Target, ChrR Cupin-like domain protein: MTSQKEHKEFHSVDMDDEGWHSPPGYPLEIEQKILAGSLDENHMTGNRTRLLRFKPGAYTTMPFVHDYWEEVYLISGDLVVGGADDAQRASSFSSNTYACRPPGVYHGPFRSETGCLLLEFHYYSGPPAL

Starting nanobody binder: EVQLVESGGGLVQPGGSLRLSCAASGFTFSSAYMSWVRQAPGKGLEWIGTIFTNGRVSYNPSLKSLVTISRDNSKNTLYLQMNSLRAEDTATYYCAAHIFPGGNRDEPGNLYWGQGTTVTVSS

Computed backbone of the complex, before any changes:
């Protein structure tokens, strides 16, 4: 449960360096920019909207699993999923691709040949509907 | 060294119940996400569910009514309880651990697998 996102009207997002950084444990070539919100993993609360960008050639070596819901929209570029040890088992995606992952679902590893930009929504289930 | 050892598999009649165990060592069990995954003969991997550090479980919706995942952090053991077993539940059942080296659960983790235990449901 959290309503920690603040009201933000339309505004320009700085796509250069301001507010971009690699999340802890990520390769330096993969960066995020938080647009709104935050997560508290220890209490399993909150919601977060972020951009995630891969520089050309960026990759991760191991899959991910989260205890929060994750929705991802591929805005631009390419994203290759799987195939770290066998390229024939990889799946390639381009702009206008969407994923919705419940908690506990393994995903990745990922790579991008040309670079890519993802819009991501992360959230724990809200408070009881009461 | 990370080790995951499944046990409790075997032959069971349709309608029966079975409890699988996964003994874990070589890592901080209470800080890892633990999962059960199965593979029926000739089929791909099917995720059963993942139990988080606080005991919450996210289940495959197709299997949710059939299984219960639990963990005992004091014994470093993961469990899978299966009830009302059917022939289609015949599979090799694998324990998996997702370990976060930096303690940040956003990060890609290290994924480790057991060797599996086979369950056969046959009349």
């Amino acid at each position: 449960m959290t309503s920690q996102k603040e009201h933000k009207e339309f505004h320009s997002v700085d796509m250069d360096d301001e507010g971009w950084h690699s999340p802890p444990g990520y390769p330096l070539e993969i960066e995020q920019k938080i647009l709104a919100g935050s997560l508290d993993e220890n209490h399993m609360t909150g919601n977060r909207t972020r951009l995630l960008r891969f520089k050309p050639g960026a990759y991760t070596t191991m899959p991910f699993v989260h205890d929060y819901w994750e929705e991802v929209y591929l805005i631009s570029g390419d994203l290759v999923v799987g195939g770290a040890d066998d390229a024939q088992r990889a799946s390639s995606f381009s702009s206008n691709t969407y994923a919705c992952r419940p908690p506990g679902v393994y995903h990745g590893p990922f790579r991008s040949e040309t670079g890519c930009l993802l819009l991501e929504f992360h959230y724990y289930s809200g408070p009881p509907a009461l | 060294e990370v080790q995951l050892v499944e046990s409790g598999g075997g032959l069971v009649q349709p309608g029966g119940s079975l409890r699988l165990s996964c003994a874990a060592s070589g890592f901080t069990f209470s800080s890892a996400y633990m999962s059960w995954v199965r593979q029926a003969p000739g089929k791909g991997l099917e995720w059963i569910g993942t139990i988080f550090t606080n005991g919450r479980v996210s289940y495959n919706p197709s299997l949710k009514s059939l299984v219960t995942i639990s963990r005992d952090n004091s014994k470093n053991t993961l469990y899978l309880q299966m009830n009302s077993l059917r022939a289609e539940d015949t599979a090799t059942y694998y324990c998996a651990a997702h370990i976060f080296p930096g303690g940040n659960r956003d990060e890609p983790g290290n994924l480790y697998w057991g060797q599996g235990t086979t369950v056969t449901v046959s009349s």

All structures and outcomes here were computed, with each effect judged from the predicted interface and none measured in a laboratory.

## Round 1: Y33W/N104S

In the starting binder, Y33 in CDR1 lay against target V65, H66 and D67 and hydrogen-bonded to D67, while N104 in CDR3 bonded to the backbone of target P24. Predicted binding was greatly reduced. No reliable complex emerged to show whether the bulkier ring or the shorter polar side chain was responsible.

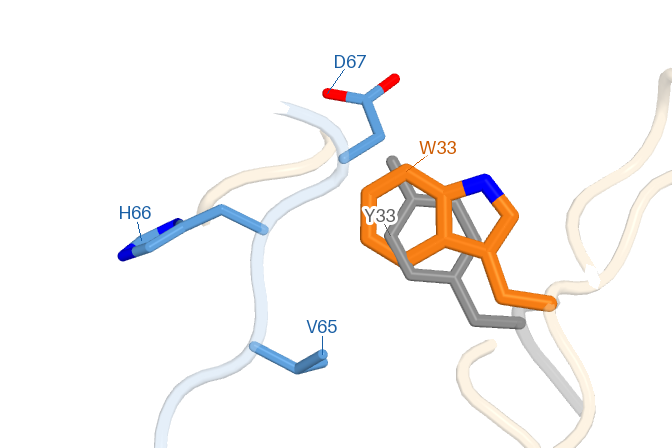
Y33W beside target V65, H66 and D67, with the old side chain gray, the new one orange and target residues blue. These views use one predicted model apiece and draw its polar contacts as dashes; the text counts only contacts that most of the models share.

## Round 2: N54L/R105K/D106S/G109A

N54 in CDR2 touched target M44; in CDR3, R105 touched target E41 and G109 grazed target M62. Binder D106, although near the like-charged target E41, formed a salt bridge with target R48 and hydrogen bonds with target Y26 and Y68. The variant came out far behind in the prediction and could not be placed reliably. Losing the salt bridge was a plausible cause, though not tested alone.

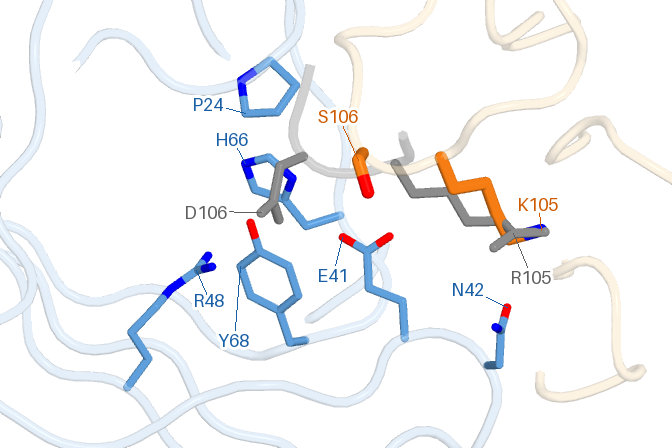
D106S and R105K, overlaid on the parent's pose, near target E41, R48 and Y68.

## Round 3: H98F/N104S

H98 in CDR3 rested against target F64, V65 and Y106, and binder N104 bonded to target P24. Predicted binding was essentially unchanged, so the starting design remained the parent. F98 additionally reached target P63, and S104 bonded to target E41 instead. Binder R105 gained a backbone hydrogen bond to target H66, while binder E107 lost target G25. These gains and losses may have balanced.

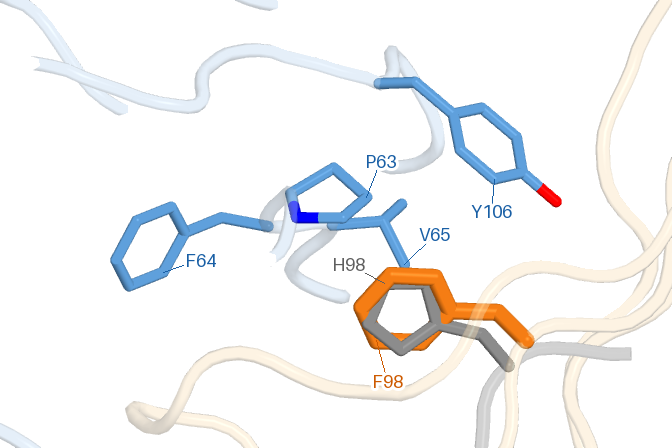
H98F with target P63, F64, V65 and Y106.

## Round 4: Y33W/E107R

Binder Y33 contacted target V65 through D67, and E107 in CDR3 touched target G25. The variant was inferior by the score and was dropped. Without a dependable complex, the effects of the larger ring and the charge reversal remained unexplained.

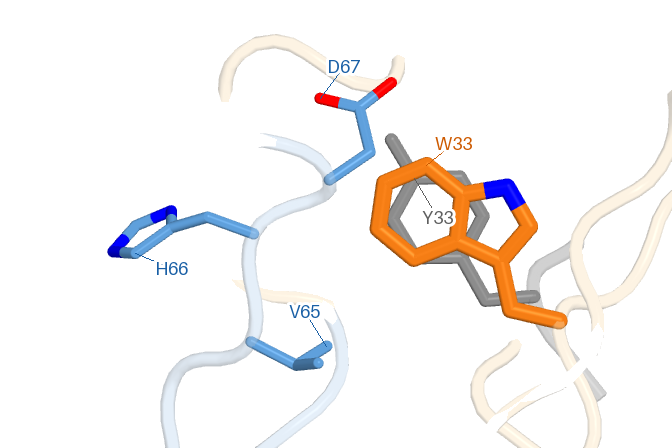
Y33W with target V65, H66 and D67.

## Round 5: H98F/I99L/N104S/N110P

All four mutations lay in CDR3. H98 contacted target F64, V65 and Y106, N104 bonded to target P24, N110 grazed target M62, and I99 had no persistent contact. The modelled interaction got stronger, and this variant became the parent.

F98 lay against target P63, F64 and V65, P110 settled onto target M62, and S104 bonded to target E41. Binder R105 gained a backbone bond to target H66 and a salt bridge with target D67, although binder S35 lost its bond to target Y106. Since H98F/N104S had been neutral, adding I99L/N110P appeared decisive, perhaps because proline stiffened the loop and offered methionine a nonpolar surface.

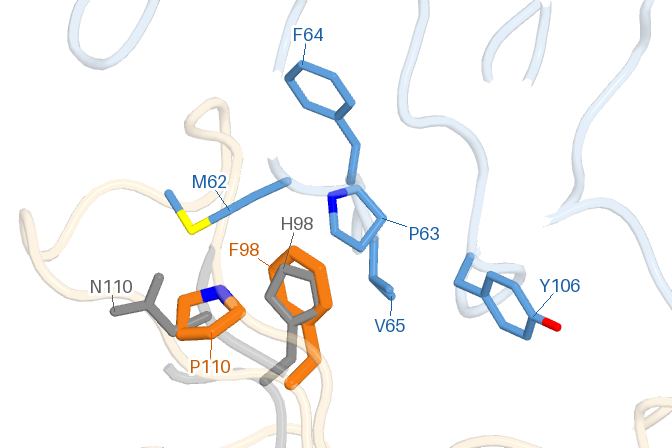
H98F and N110P with target M62 through V65 and Y106.

## Round 6: T50D/E107N

T50 in CDR2 touched target G104 and hydrogen-bonded to its backbone, while binder E107 lay against target P24. The predicted effect was strongly negative, with no reliable binding geometry. An aspartate pressed against uncharged backbone may have been costly to strip of water, but E107N could also have contributed.

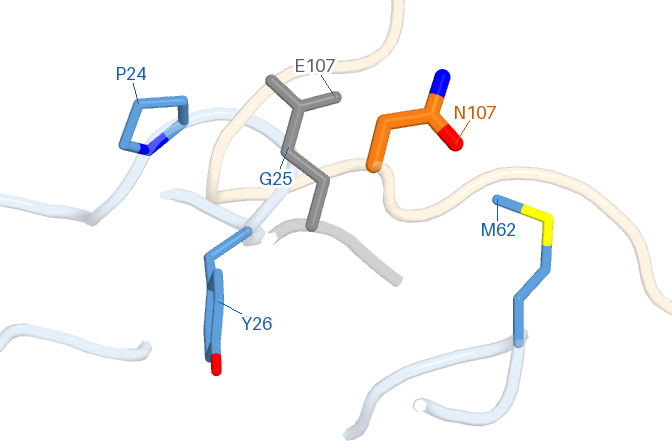
E107N, overlaid on the parent's pose, near target P24, G25 and Y26.

## Round 7: S35M/R56Y/S58R/F98A

S35 in CDR1 grazed target G104. In CDR2, R56 and S58 bonded to the backbones of target D67 and P103, respectively, and binder F98 covered target P63 through V65. The variant was far inferior by the score.

M35 reached target V65, Y56 met target P128 and A129, and R58 lay along target P102 through G104, keeping the backbone bond. A98, however, only brushed target V65, and binder W47 lost its bond to target G104. The new contacts probably could not replace the lost aromatic packing and hydrogen bonds.

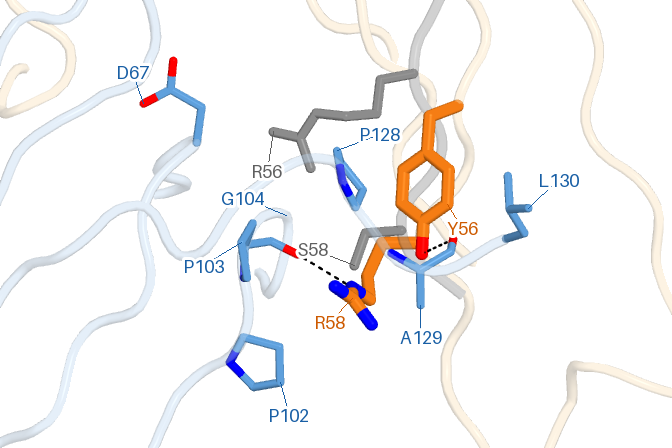
S58R and R56Y with target D67, P102 through G104, P128 and A129.

## Round 8: R56Q/D106P/P108N/L111D

Binder R56 bonded to target D67, and D106 engaged target R48 and Y68. Further along CDR3, P108 touched target G25, M62 and F64, and L111 touched target P63 and Y106. Predicted binding was sharply reduced, and the complex was uncertain. Removing the salt bridge and making nonpolar contacts polar or charged were both likely liabilities.

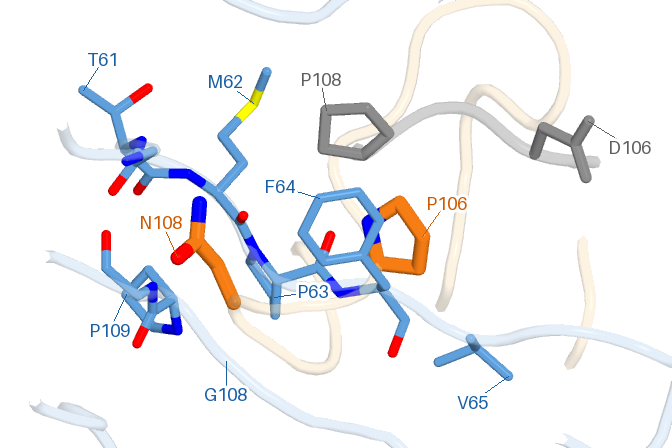
D106P and P108N, overlaid on the parent's pose, with target T60 through V65.

## Round 9: Y33R/F52W

Binder Y33 lay against target V65 and D67, and F52 in CDR2 against target D67, P103 and G104. The modelled interaction got much weaker. No trustworthy structure resulted, but arginine may have been a poor substitute for a ring, or tryptophan too large at position 52.

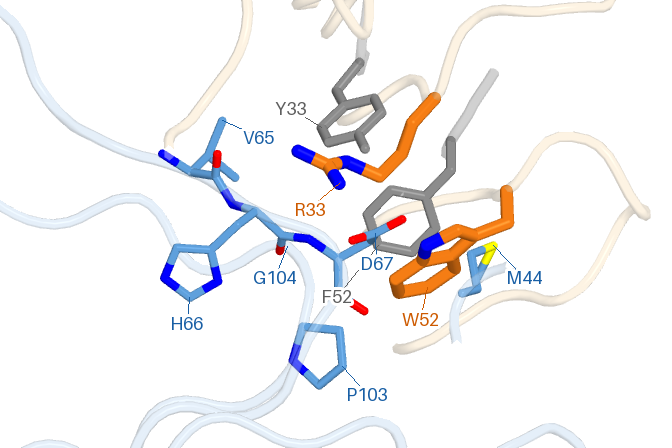
F52W and Y33R with target V65, D67, P103 and G104.

## Round 10: S35A/G103T

Binder S35 only brushed target G104, as G103 in CDR3 did target E41. The variant came out about level in the prediction and was not kept. Neither new residue held a contact, and binder R105 lost its backbone bond to target H66. Both mutated positions seemed peripheral in this parent.

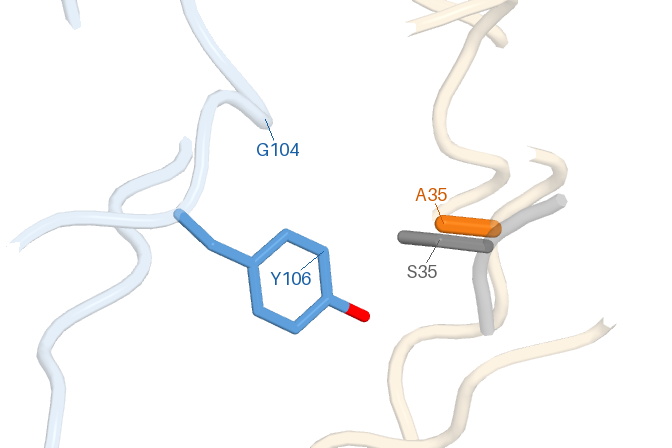
S35A with target G104 and Y106.

## Round 11: Y33L/S58N/S104F/E107Y

Binder Y33 touched target V65 and D67, S58 and S104 bonded to target P103 and E41, respectively, and E107 touched target P24. The predicted effect was large and negative, leaving no dependable complex. Possible causes included losing the ring at 33, disrupting the serines' hydrogen bonds and crowding CDR3 with aromatics.

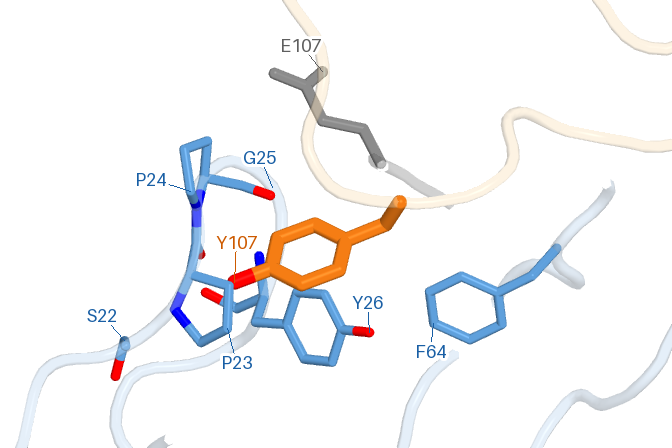
E107Y, overlaid on the parent's pose, near target S22 through Y26 and F64.

## Round 12: T50N/S104Y

Binder T50 bonded to the backbone of target G104, and binder S104 to target E41. This pair finished far behind the parent in the prediction, without a reliable placement. Both replacements could still form hydrogen bonds in principle, suggesting that size or geometry mattered at one or both sites.

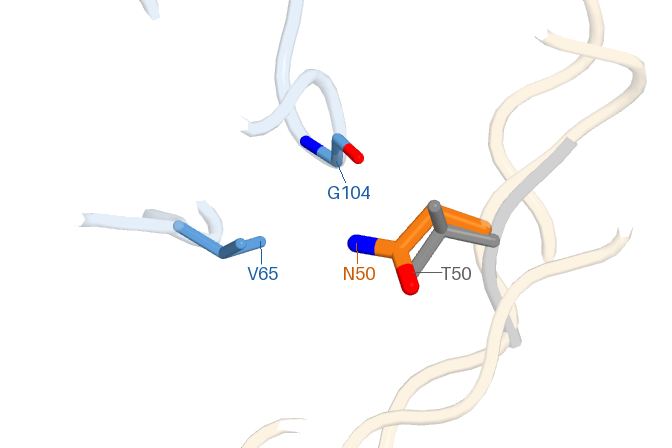
T50N, overlaid on the parent's pose, near target V65 and G104.

## Round 13: D106S/G109Y

Binder D106 engaged target R48 and Y68, while G109 shared a backbone-to-backbone hydrogen bond with target P63. Predicted binding was greatly reduced, and the geometry was unresolved. Serine could not preserve the salt bridge, and tyrosine may have hindered the close backbone approach that glycine allowed.

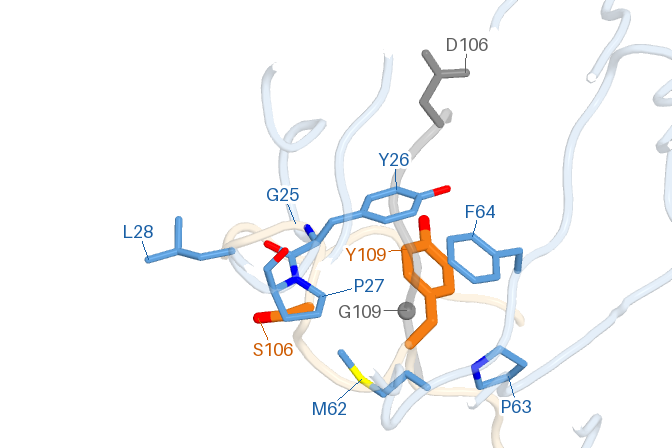
D106S and G109Y, overlaid on the parent's pose, near target Y26 and M62 through F64.

## Round 14: Y33W/V57T

In the parent, still the round 5 design, Y33 touched target V65 and D67, and V57 in CDR2 had no lasting contact. The variant was superior by the score and became the parent.

W33 spanned target V65, H66 and D67, while T57 still made no lasting contact. Binder framework residue L45 gained target Q88, and binder F98 lost target P63. The broader ring may have covered this loop better. However, Y33W variants had fallen behind in rounds 1 and 4, so any benefit apparently depended on the revised CDR3 or the accompanying mutation.

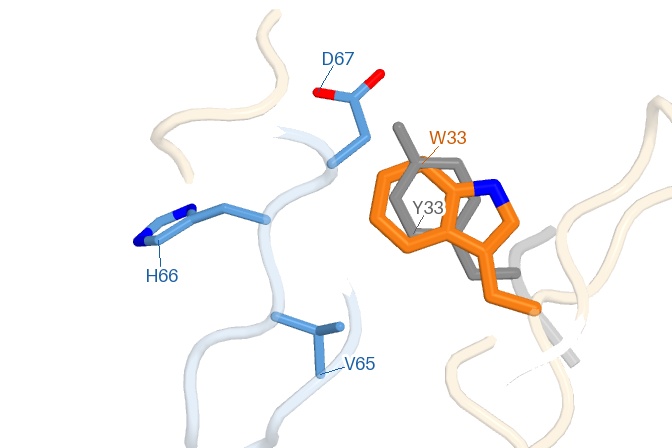
Y33W with target V65, H66 and D67.

## Round 15: P101T/G103P

In CDR3, P101 had no persistent contact and G103 grazed target E41. Predicted binding was improved, and both mutations were kept. T101 now lay against target M62, while binder P103 still only brushed target E41. Relocating the proline may have reshaped the loop to allow the new contact, although neither mutation was tested alone.

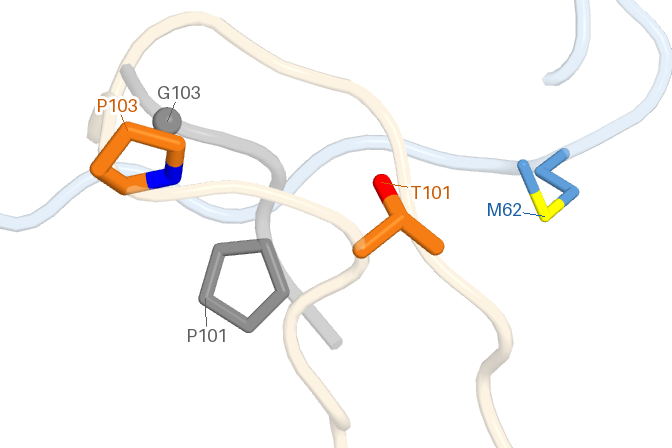
P101T and G103P near target M62, with the old binder overlaid on the new pose.

## Final design and target preferences

The round 15 design was the best overall and came out far ahead of the start in the prediction. It carried Y33W/V57T/H98F/I99L/P101T/G103P/N104S/N110P.

Final sequence: EVQLVESGGGLVQPGGSLRLSCAASGFTFSSAWMSWVRQAPGKGLEWIGTIFTNGRTSYNPSLKSLVTISRDNSKNTLYLQMNSLRAEDTATYYCAAFLFTGPSRDEPGPLYWGQGTTVTVSS

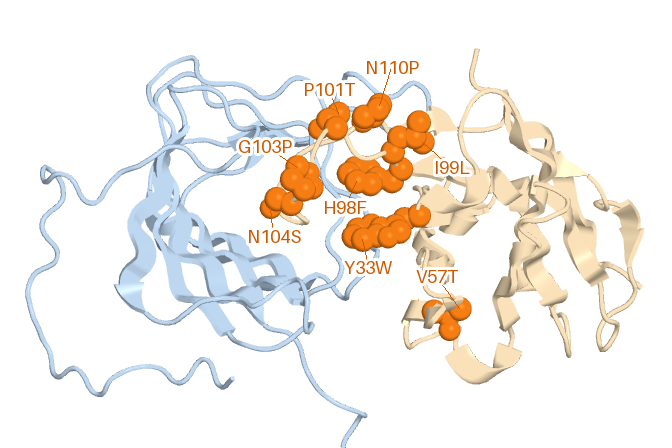
The whole final complex, with the target pale blue, the binder pale orange and side chains that differ from the start as orange spheres.

The predictions favored aromatic and nonpolar coverage of the target's M62–D67 loop, supplied by binder W33, F52, F98, P108, P110 and L111, with T101 beside target M62 and G109 pairing with the target backbone. Along target P103 and G104, they favored small hydroxyl side chains at binder 50 and 58, which bonded to the backbone alongside framework W47. Polar anchoring came from binder D106 with target R48 and Y68, binder R105 with target D67, and binder S104 with target E41.

The predictions disfavored variants that replaced binder D106 or T50, removed the ring at 33 or 98, placed an aromatic at 104, enlarged 52 or 58, or made 108 and 111 polar. Every variant replacing binder E107 also fell behind. Because all mutations were tried in combination, these position-by-position preferences remained inferences.